Mutational analysis of a nanobody designed against a bacterial HIT domain-containing protein

The target is a bacterial protein containing a histidine triad (HIT) domain. The modelled site consists mostly of loops, together with a helical segment near the N terminus.

Target sequence: MSSADCLFCKFVSRDIEPDVVGETEHSLAFRDINAQAPTHVLVVPKRHVANAGELAEASAEELQDVVLLARSVAGGEGLAGDYRLVFNTGAGAGQSVFHAHLHLLGGRSMQWPPG

Starting nanobody (VHH) sequence: EVQLVESGGGLVQAGGSLRLSCAASGFTVSDNFMDWYRQAPGKQRVVVASIDIGGIGYYSNSVKGRFTISRDNAKNTVYLQMNSLKPEDTAVYYCAAEVRDARRNTSTSYWGQGTQVTVSS

A model of the two together, with the target as the first chain:
Amino acid sequence: MSSADCLFCKFVSRDIEPDVVGETEHSLAFRDINAQAPTHVLVVPKRHVANAGELAEASAEELQDVVLLARSVAGGEGLAGDYRLVFNTGAGAGQSVFHAHLHLLGGRSMQWPPG
Amino acid sequence: EVQLVESGGGLVQAGGSLRLSCAASGFTVSDNFMDWYRQAPGKQRVVVASIDIGGIGYYSNSVKGRFTISRDNAKNTVYLQMNSLKPEDTAVYYCAAEVRDARRNTSTSYWGQGTQVTVSS
Repeated sequence: MSSADCLFCKFVSRDIEPDVVGETEHSLAFRDINAQAPTHVLVVPKRHVANAGELAEASAEELQDVVLLARSVAGGEGLAGDYRLVFNTGAGAGQSVFHAHLHLLGGRSMQWPPG
Repeated sequence: EVQLVESGGGLVQAGGSLRLSCAASGFTVSDNFMDWYRQAPGKQRVVVASIDIGGIGYYSNSVKGRFTISRDNAKNTVYLQMNSLKPEDTAVYYCAAEVRDARRNTSTSYWGQGTQVTVSS
């Protein structure tokens, strides 16, 4: 049962239905409503942890699963191996939902620098 | 002290509309995710809408297309516009917020007292 607190927990429980593009036992992938690239997908662990570092401490397997689901979705989106994966950690780095999430961005040329 | 105060509930005929308000104090609504939940008699409390800090609304399937969450930052108030109301929408509606404590890397959920919406056939 998800808490009242977190939007992405509401997506995992399907209390709010996102535009799902992939799912594993441990992870859910869905399209960002406010896309910043032709492909902009968020991949989240089903476990509620605040950021990628906390996910890594809680479960190496679940962190691996998030990254591998992102790769699988990128393949299904036709990105041909050219995409950017981003974890924002903390409000100062642009994180607004404090449930770990990986941005998969692609479908355009990704510019240097990385941030 | 964080407080959330709902208003705007009442009795309305099926097909009608109501607008709920949630006046917030003790924090800034535009810096936080805000939610509307409802609890029908004998049922558990469930989310119907959320608004993120960028102002984007998210909706449960049962209300998508009929309800709109919005906010007025100058009044520190969140709204739920409810159109095409059905008897199944009868419930106590609650405003909720998750307010983050950055020092502790934790958050706390706050709830209003609720406002009754009754949709008659």

None of these binders has been made or assayed, and all structures and binding effects are predictions. Residues are numbered sequentially along each chain, not by an antibody scheme.

In the starting model, binder D35 forms a salt bridge with target K10, binder Y58 lies against target L7, F11, I16 and I33, and binder R100 meets target F98. Each variant is built on the running best and compared with it.

1. D31E+N32D+F33M outperforms the starting design in silico and becomes the running best. In CDR1, positions 31 and 32 make no stable target contact before or after, while M33 keeps target L7 but gives up S96 and V97. Binder S50 gains a hydrogen bond to target K10, binder E98 gains contact with target A4, and binder N105 loses its hydrogen bond to target E54. The benefit may be indirect, and this comparison cannot assign it to one mutation.

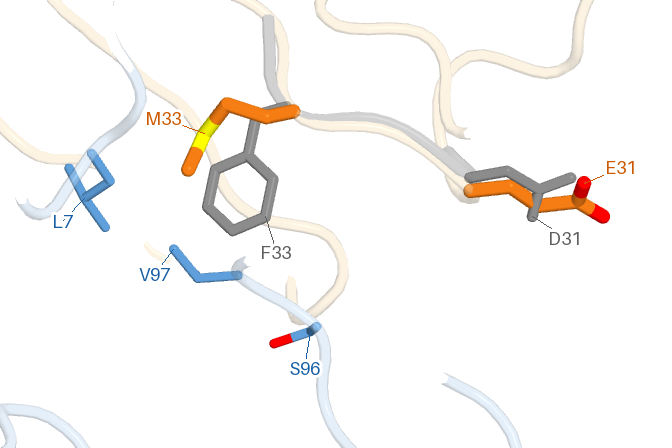
F33M and D31E are shown with target L7, S96 and V97, with old side chains in gray, new ones in orange and target residues in blue. Throughout, dashed lines are the polar contacts of just the one model drawn; the discussion ignores those that don't recur across predictions.

2. S50N is predicted to impair binding severely. The CDR2 serine hydrogen-bonds to target K10, whereas the asparagine variant cannot be placed reliably on the target. Asparagine can also accept a hydrogen bond, so its greater size or different geometry may be the difficulty.

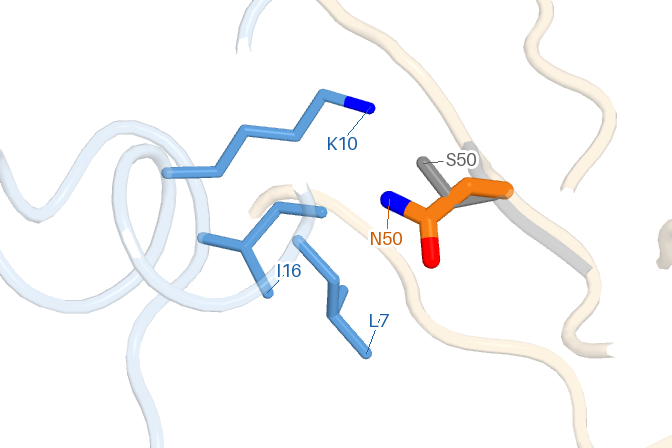
S50N is overlaid on the earlier pose beside target L7, K10 and I16.

3. Y58N+R100L ranks far worse. In the running best, CDR2 Y58 covers target L7, F11, I16 and I33, and CDR3 R100 rests on target F98; the variant has no dependable pose. A small polar amide probably covers that hydrophobic patch poorly, although the two mutations are not separated here.

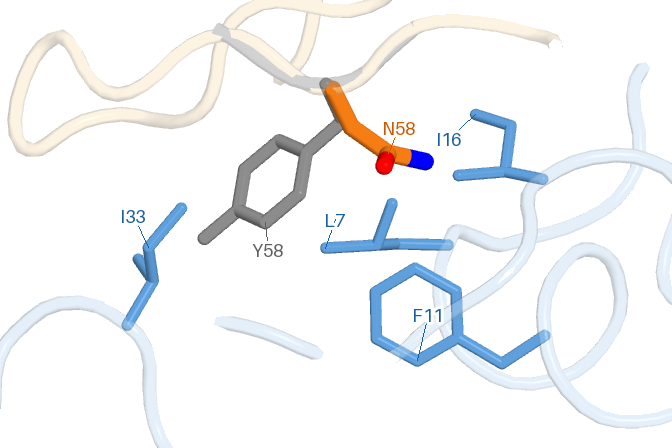
Y58N is overlaid on the earlier pose with target L7, F11, I16 and I33.

4. E98D underperforms the running best in silico. The CDR3 glutamate packs against target A4, but aspartate only grazes A4, D5 and C6. Because the charge is unchanged, the loss plausibly reflects the reach of a side chain shorter by one methylene group.

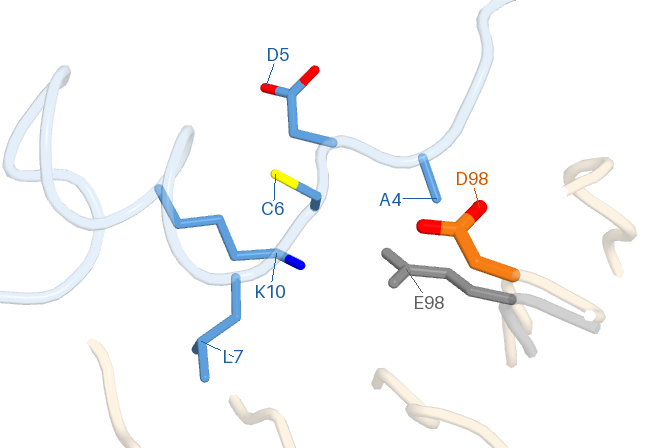
E98D is shown with target A4, D5, C6 and K10.

5. Y58S is predicted to be strongly deleterious. It removes the ring that contacts target L7, F11, I16 and I33, and no credible complex results. This single mutation suggests that the patch needs a large nonpolar surface, which serine cannot supply despite retaining a hydroxyl.

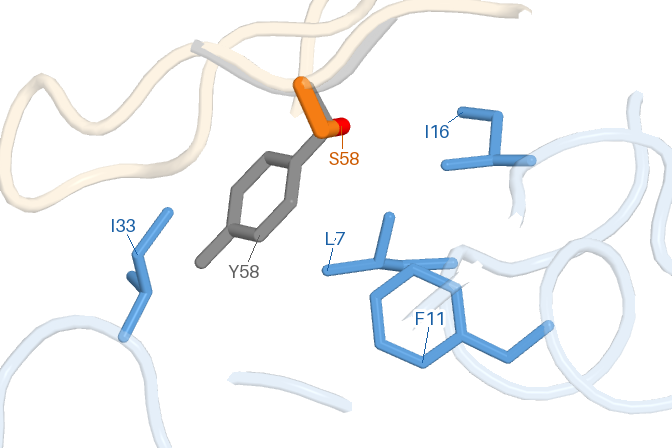
Y58S is superposed on the earlier pose with target L7, F11, I16 and I33.

6. S50K+T106I+S109P ranks far worse, and its binding mode is unresolved. Beforehand, binder S50 bonds to target K10, T106 brushes target F98, and S109 packs against target S3 and A4 while hydrogen-bonding to the A4 backbone. Lysine would put a positive charge beside target K10, and proline lacks both the hydroxyl and the backbone NH of serine. Either could contribute.

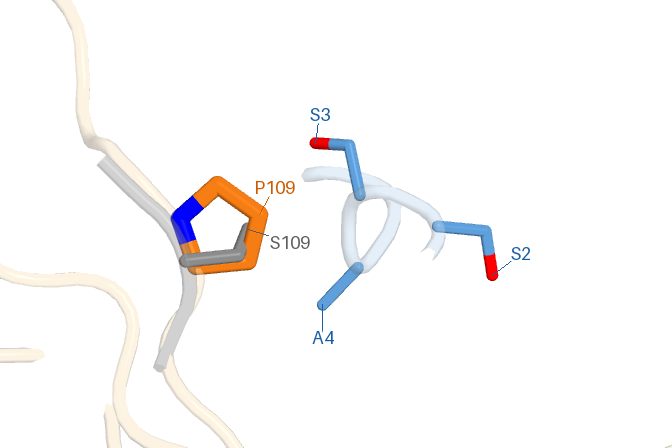
S109P is overlaid on the earlier pose beside target S2, S3 and A4.

7. The reversion M33F is predicted to improve binding and is carried forward. Methionine contacts target L7, whereas phenylalanine lies against target S96 and V97, perhaps because a flat ring fits that loop better. The gain comes despite loss of the hydrogen bond from binder S50 to target K10. Only D31E+N32D now differs from the start, so that pair appears helpful, although direct contacts do not explain why.

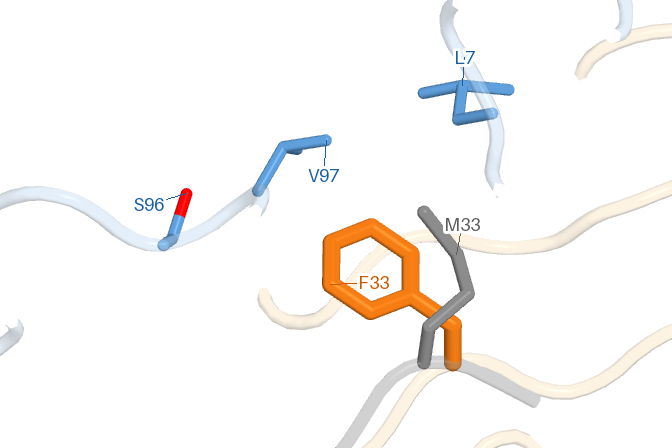
M33F is shown with target L7, S96 and V97.

8. E98Y+N105Q underperforms by a wide margin in silico. Binder E98 contacts target A4 and now forms a salt bridge with K10; tyrosine instead meets target D5. Q105 keeps target F98 and adds A50 and a hydrogen bond to N51. Binder Y59 and N61 gain contacts with target E17, but framework Y37 loses target A4 and D5, and framework V47 loses target K10. The new contacts apparently cannot offset disruption around the target's N-terminal segment.

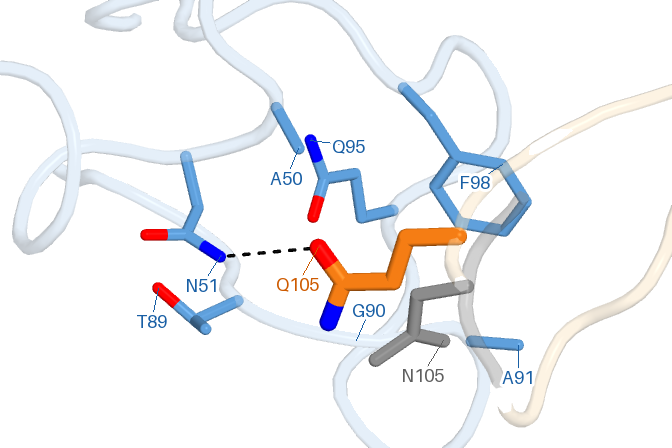
N105Q is shown with target residues including A50, N51 and F98.

9. D35W+N105L is predicted to impair binding greatly. The running best pairs CDR1 D35 with target K10 and CDR3 N105 with target F98, while the variant finds no convincing orientation. Replacing a salt-bridging carboxylate with a bulky indole is a likely cause, though N105L may contribute.

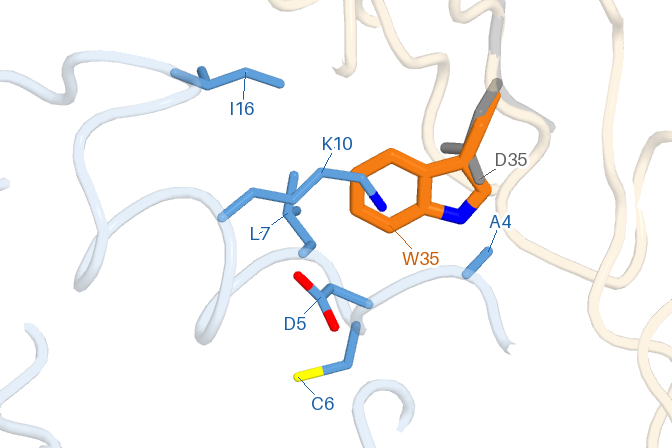
D35W is superposed on the earlier pose near target A4, L7, K10 and I16.

10. I53L+A102L ranks better, and both mutations enter the running best. In CDR3, A102 scarcely reaches target A91 and F98, whereas leucine packs against both. In CDR2, L53 has less contact with target S96 than isoleucine does. Binder S50 regains its hydrogen bond to target K10, and binder S109 loses one to target S3. Added hydrophobic packing by L102 is a reasonable explanation, but neither mutation is tested alone.

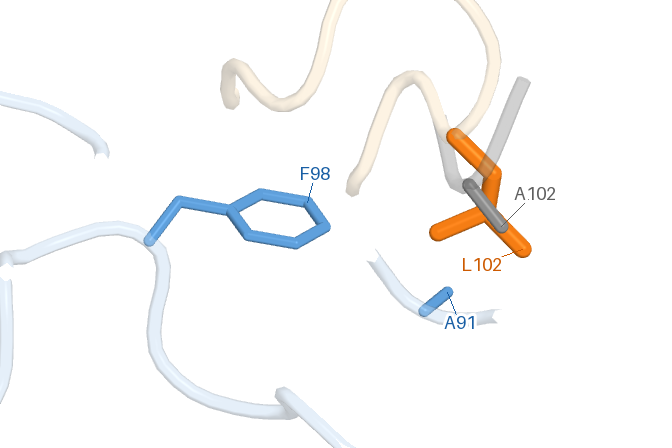
A102L is shown with target A91 and F98.

11. D101N is predicted to be neutral and is not retained. The CDR3 aspartate makes only glancing contact with target F98, and asparagine has no persistent partner. The charge at this peripheral position seems to matter little.

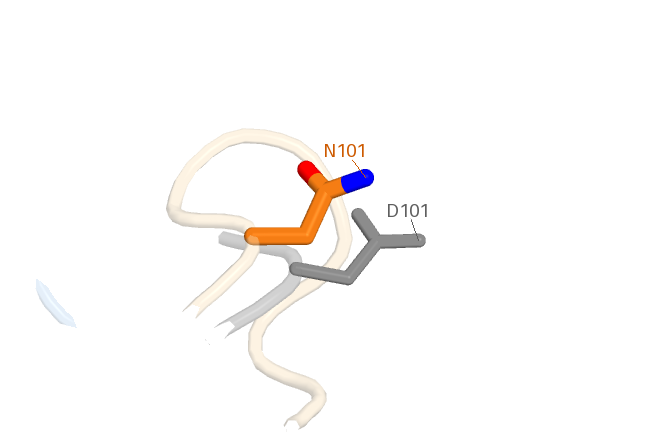
D101N is shown with no target residue near enough to draw.

12. With S107V, the ranking is essentially unchanged, and the running best keeps serine. Both side chains only skim target F98, so the more hydrophobic valine probably buries little extra surface. Binder R100 gains a hydrogen bond to the backbone of target S96, without evident benefit.

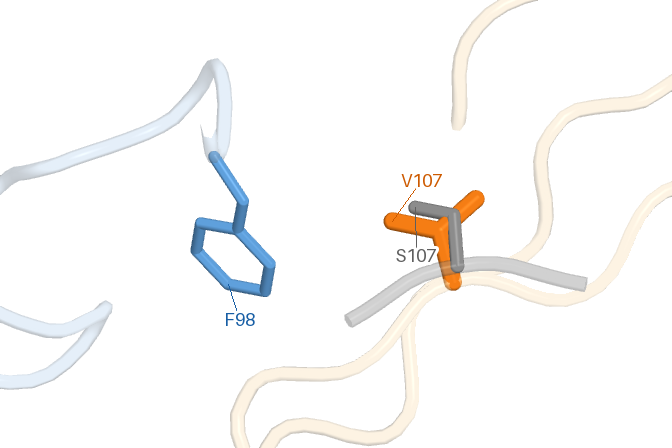
S107V is shown beside target F98.

13. D35S+Y59M+D101M ranks far worse and yields no reliable complex. Before mutation, binder Y59 lightly touches target I16 and E17, and binder D101 is similarly marginal at target F98. Binder D35 makes the more substantial interaction, its salt bridge with target K10, so loss of that charge is the leading suspect.

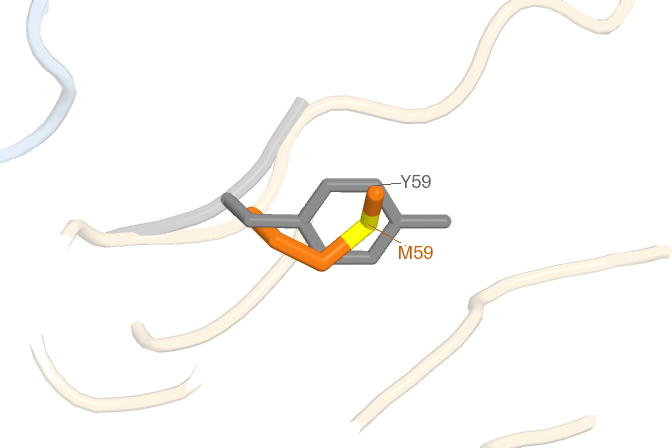
Y59M is overlaid on the earlier pose, with no target residue close enough to draw.

14. D35L+Y58A+Y59F is predicted to be highly deleterious, and the model cannot settle on a pose. Leucine cannot replace the salt bridge to target K10, and alanine offers little surface to target L7, F11, I16 and I33. These changes probably outweigh removal of the hydroxyl from peripheral binder Y59.

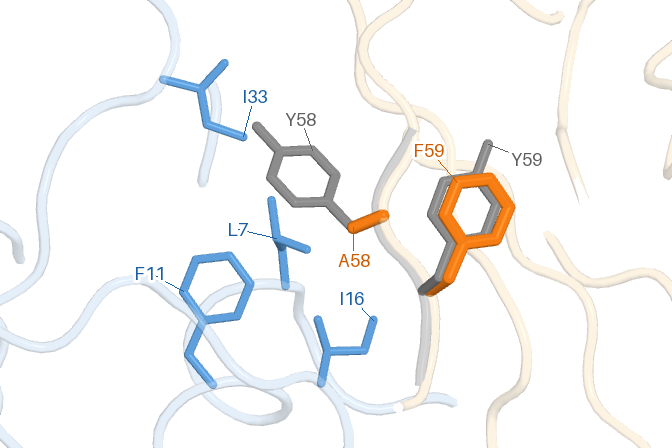
Y58A and Y59F are overlaid on the earlier pose with target L7, F11, I16 and I33.

15. S50P+Y58F+R100T strongly underperforms in silico, with no trustworthy placement. Proline removes the hydroxyl available to target K10, and threonine shortens the side chain that meets target F98. Phenylalanine preserves the ring facing the hydrophobic patch, so this result does not establish that the hydroxyl of binder Y58 is needed.

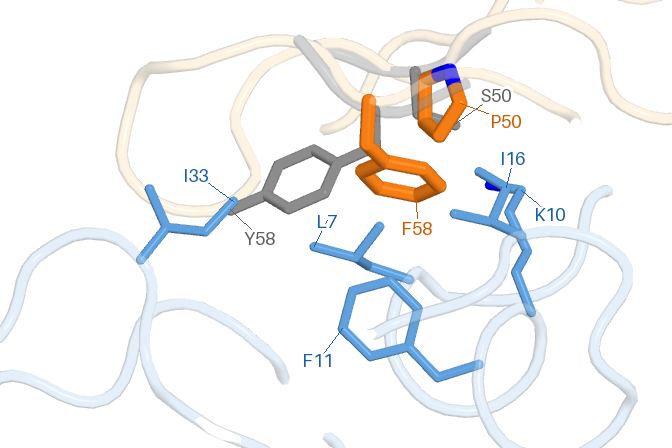
Y58F and S50P are superposed on the earlier pose near target K10, F11, I16 and I33.

16. R100L+N105M ranks worse. Both CDR3 positions keep contact with target F98, and M105 retains target G90 while adding A50 and N51. Binder L53 gains packing against target S96, but framework W111 loses its hydrogen bond to the backbone of target S2. More nonpolar contact is therefore not sufficient; the lost bond may matter, but the contacts give no clear explanation.

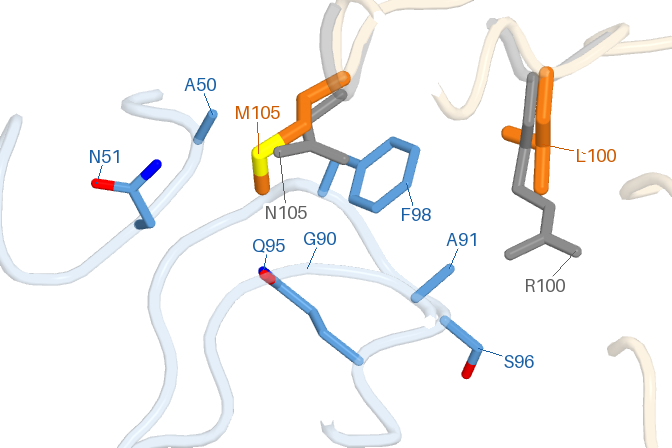
N105M and R100L are shown with target A50, N51, G90 and F98.

17. I56S+R100W+S109R is predicted to impair binding sharply, and its position on the target is uncertain. The original residues contact target I33, F98 and the S3–A4 segment, respectively. Serine would reduce hydrophobic cover of target I33, while tryptophan and arginine might crowd their sites, with arginine also disturbing the hydrogen bond to the target A4 backbone.

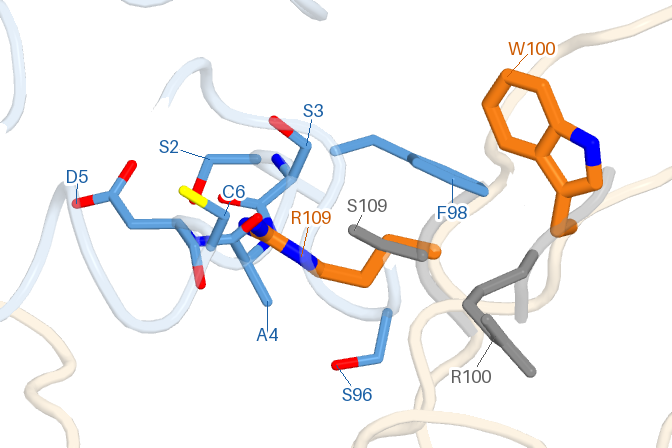
S109R and R100W are overlaid on the earlier pose near target S3, A4, S96 and F98.

18. D35Y+S50M+Y58F ranks far worse and has no well-supported pose. Binder D35 and S50 both make polar interactions with target K10. Replacing them with large uncharged residues probably deprives the lysine of those partners and crowds it, even though position 58 remains aromatic.

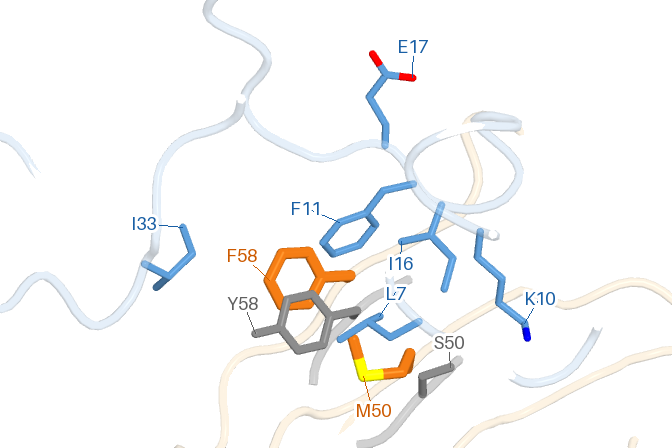
Y58F and S50M are shown with target L7, K10, F11, I16 and I33.

19. S50Y+I56D+Y58W underperforms heavily in silico, leaving the new contacts undefined. Tyrosine is much larger than the serine that bonds to target K10, aspartate brings charge to a hydrophobic contact with target I33, and tryptophan enlarges the ring over target L7, F11, I16 and I33. Any of these could disrupt the fit.

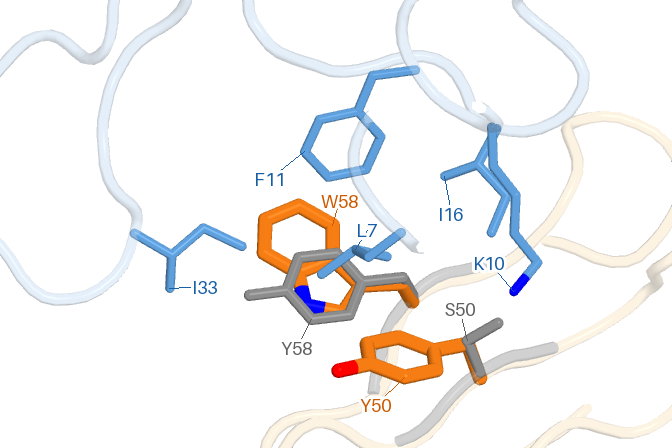
Y58W and S50Y are superposed on the earlier pose near target K10, F11, I16 and I33.

The overall best is variant 10, which carries D31E+N32D+I53L+A102L relative to the start. It ranks far better than the starting design, and its interface is predicted with moderate confidence.

Final sequence: EVQLVESGGGLVQAGGSLRLSCAASGFTVSEDFMDWYRQAPGKQRVVVASIDLGGIGYYSNSVKGRFTISRDNAKNTVYLQMNSLKPEDTAVYYCAAEVRDLRRNTSTSYWGQGTQVTVSS

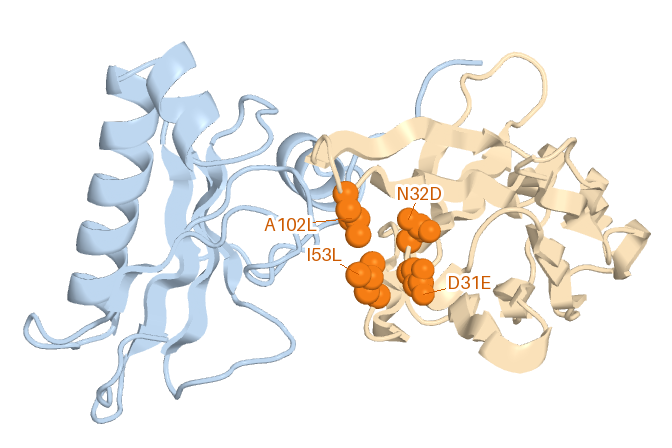
The final complex is shown with the target in pale blue, the binder in pale orange and side chains that differ from the start as orange spheres.

The predictions favor a binder that surrounds target K10 with well-sized polar groups: aspartate at 35, serine at 50 and glutamate at 98. Even the conservative S50N and E98D are unfavorable alone, while the evidence for D35 comes from combined mutations. The neighboring target patch of L7, F11, I16 and I33 is best served by binder Y58, supported by hydrophobic I56; other aromatic residues at 58 are never tested alone.

Along the target loop from G90 to F98, the models prefer binder F33 to methionine and favor L102 together with L53, with R100 and N105 retained. Binder Y37, S109 and W111 hydrogen-bond to the target's N-terminal backbone, whereas the single changes at binder 101 and 107 make little difference. The predictions argue against bulk or lost negative charge beside target K10, small residues at binder 58, and peripheral contacts gained at the expense of the central polar network.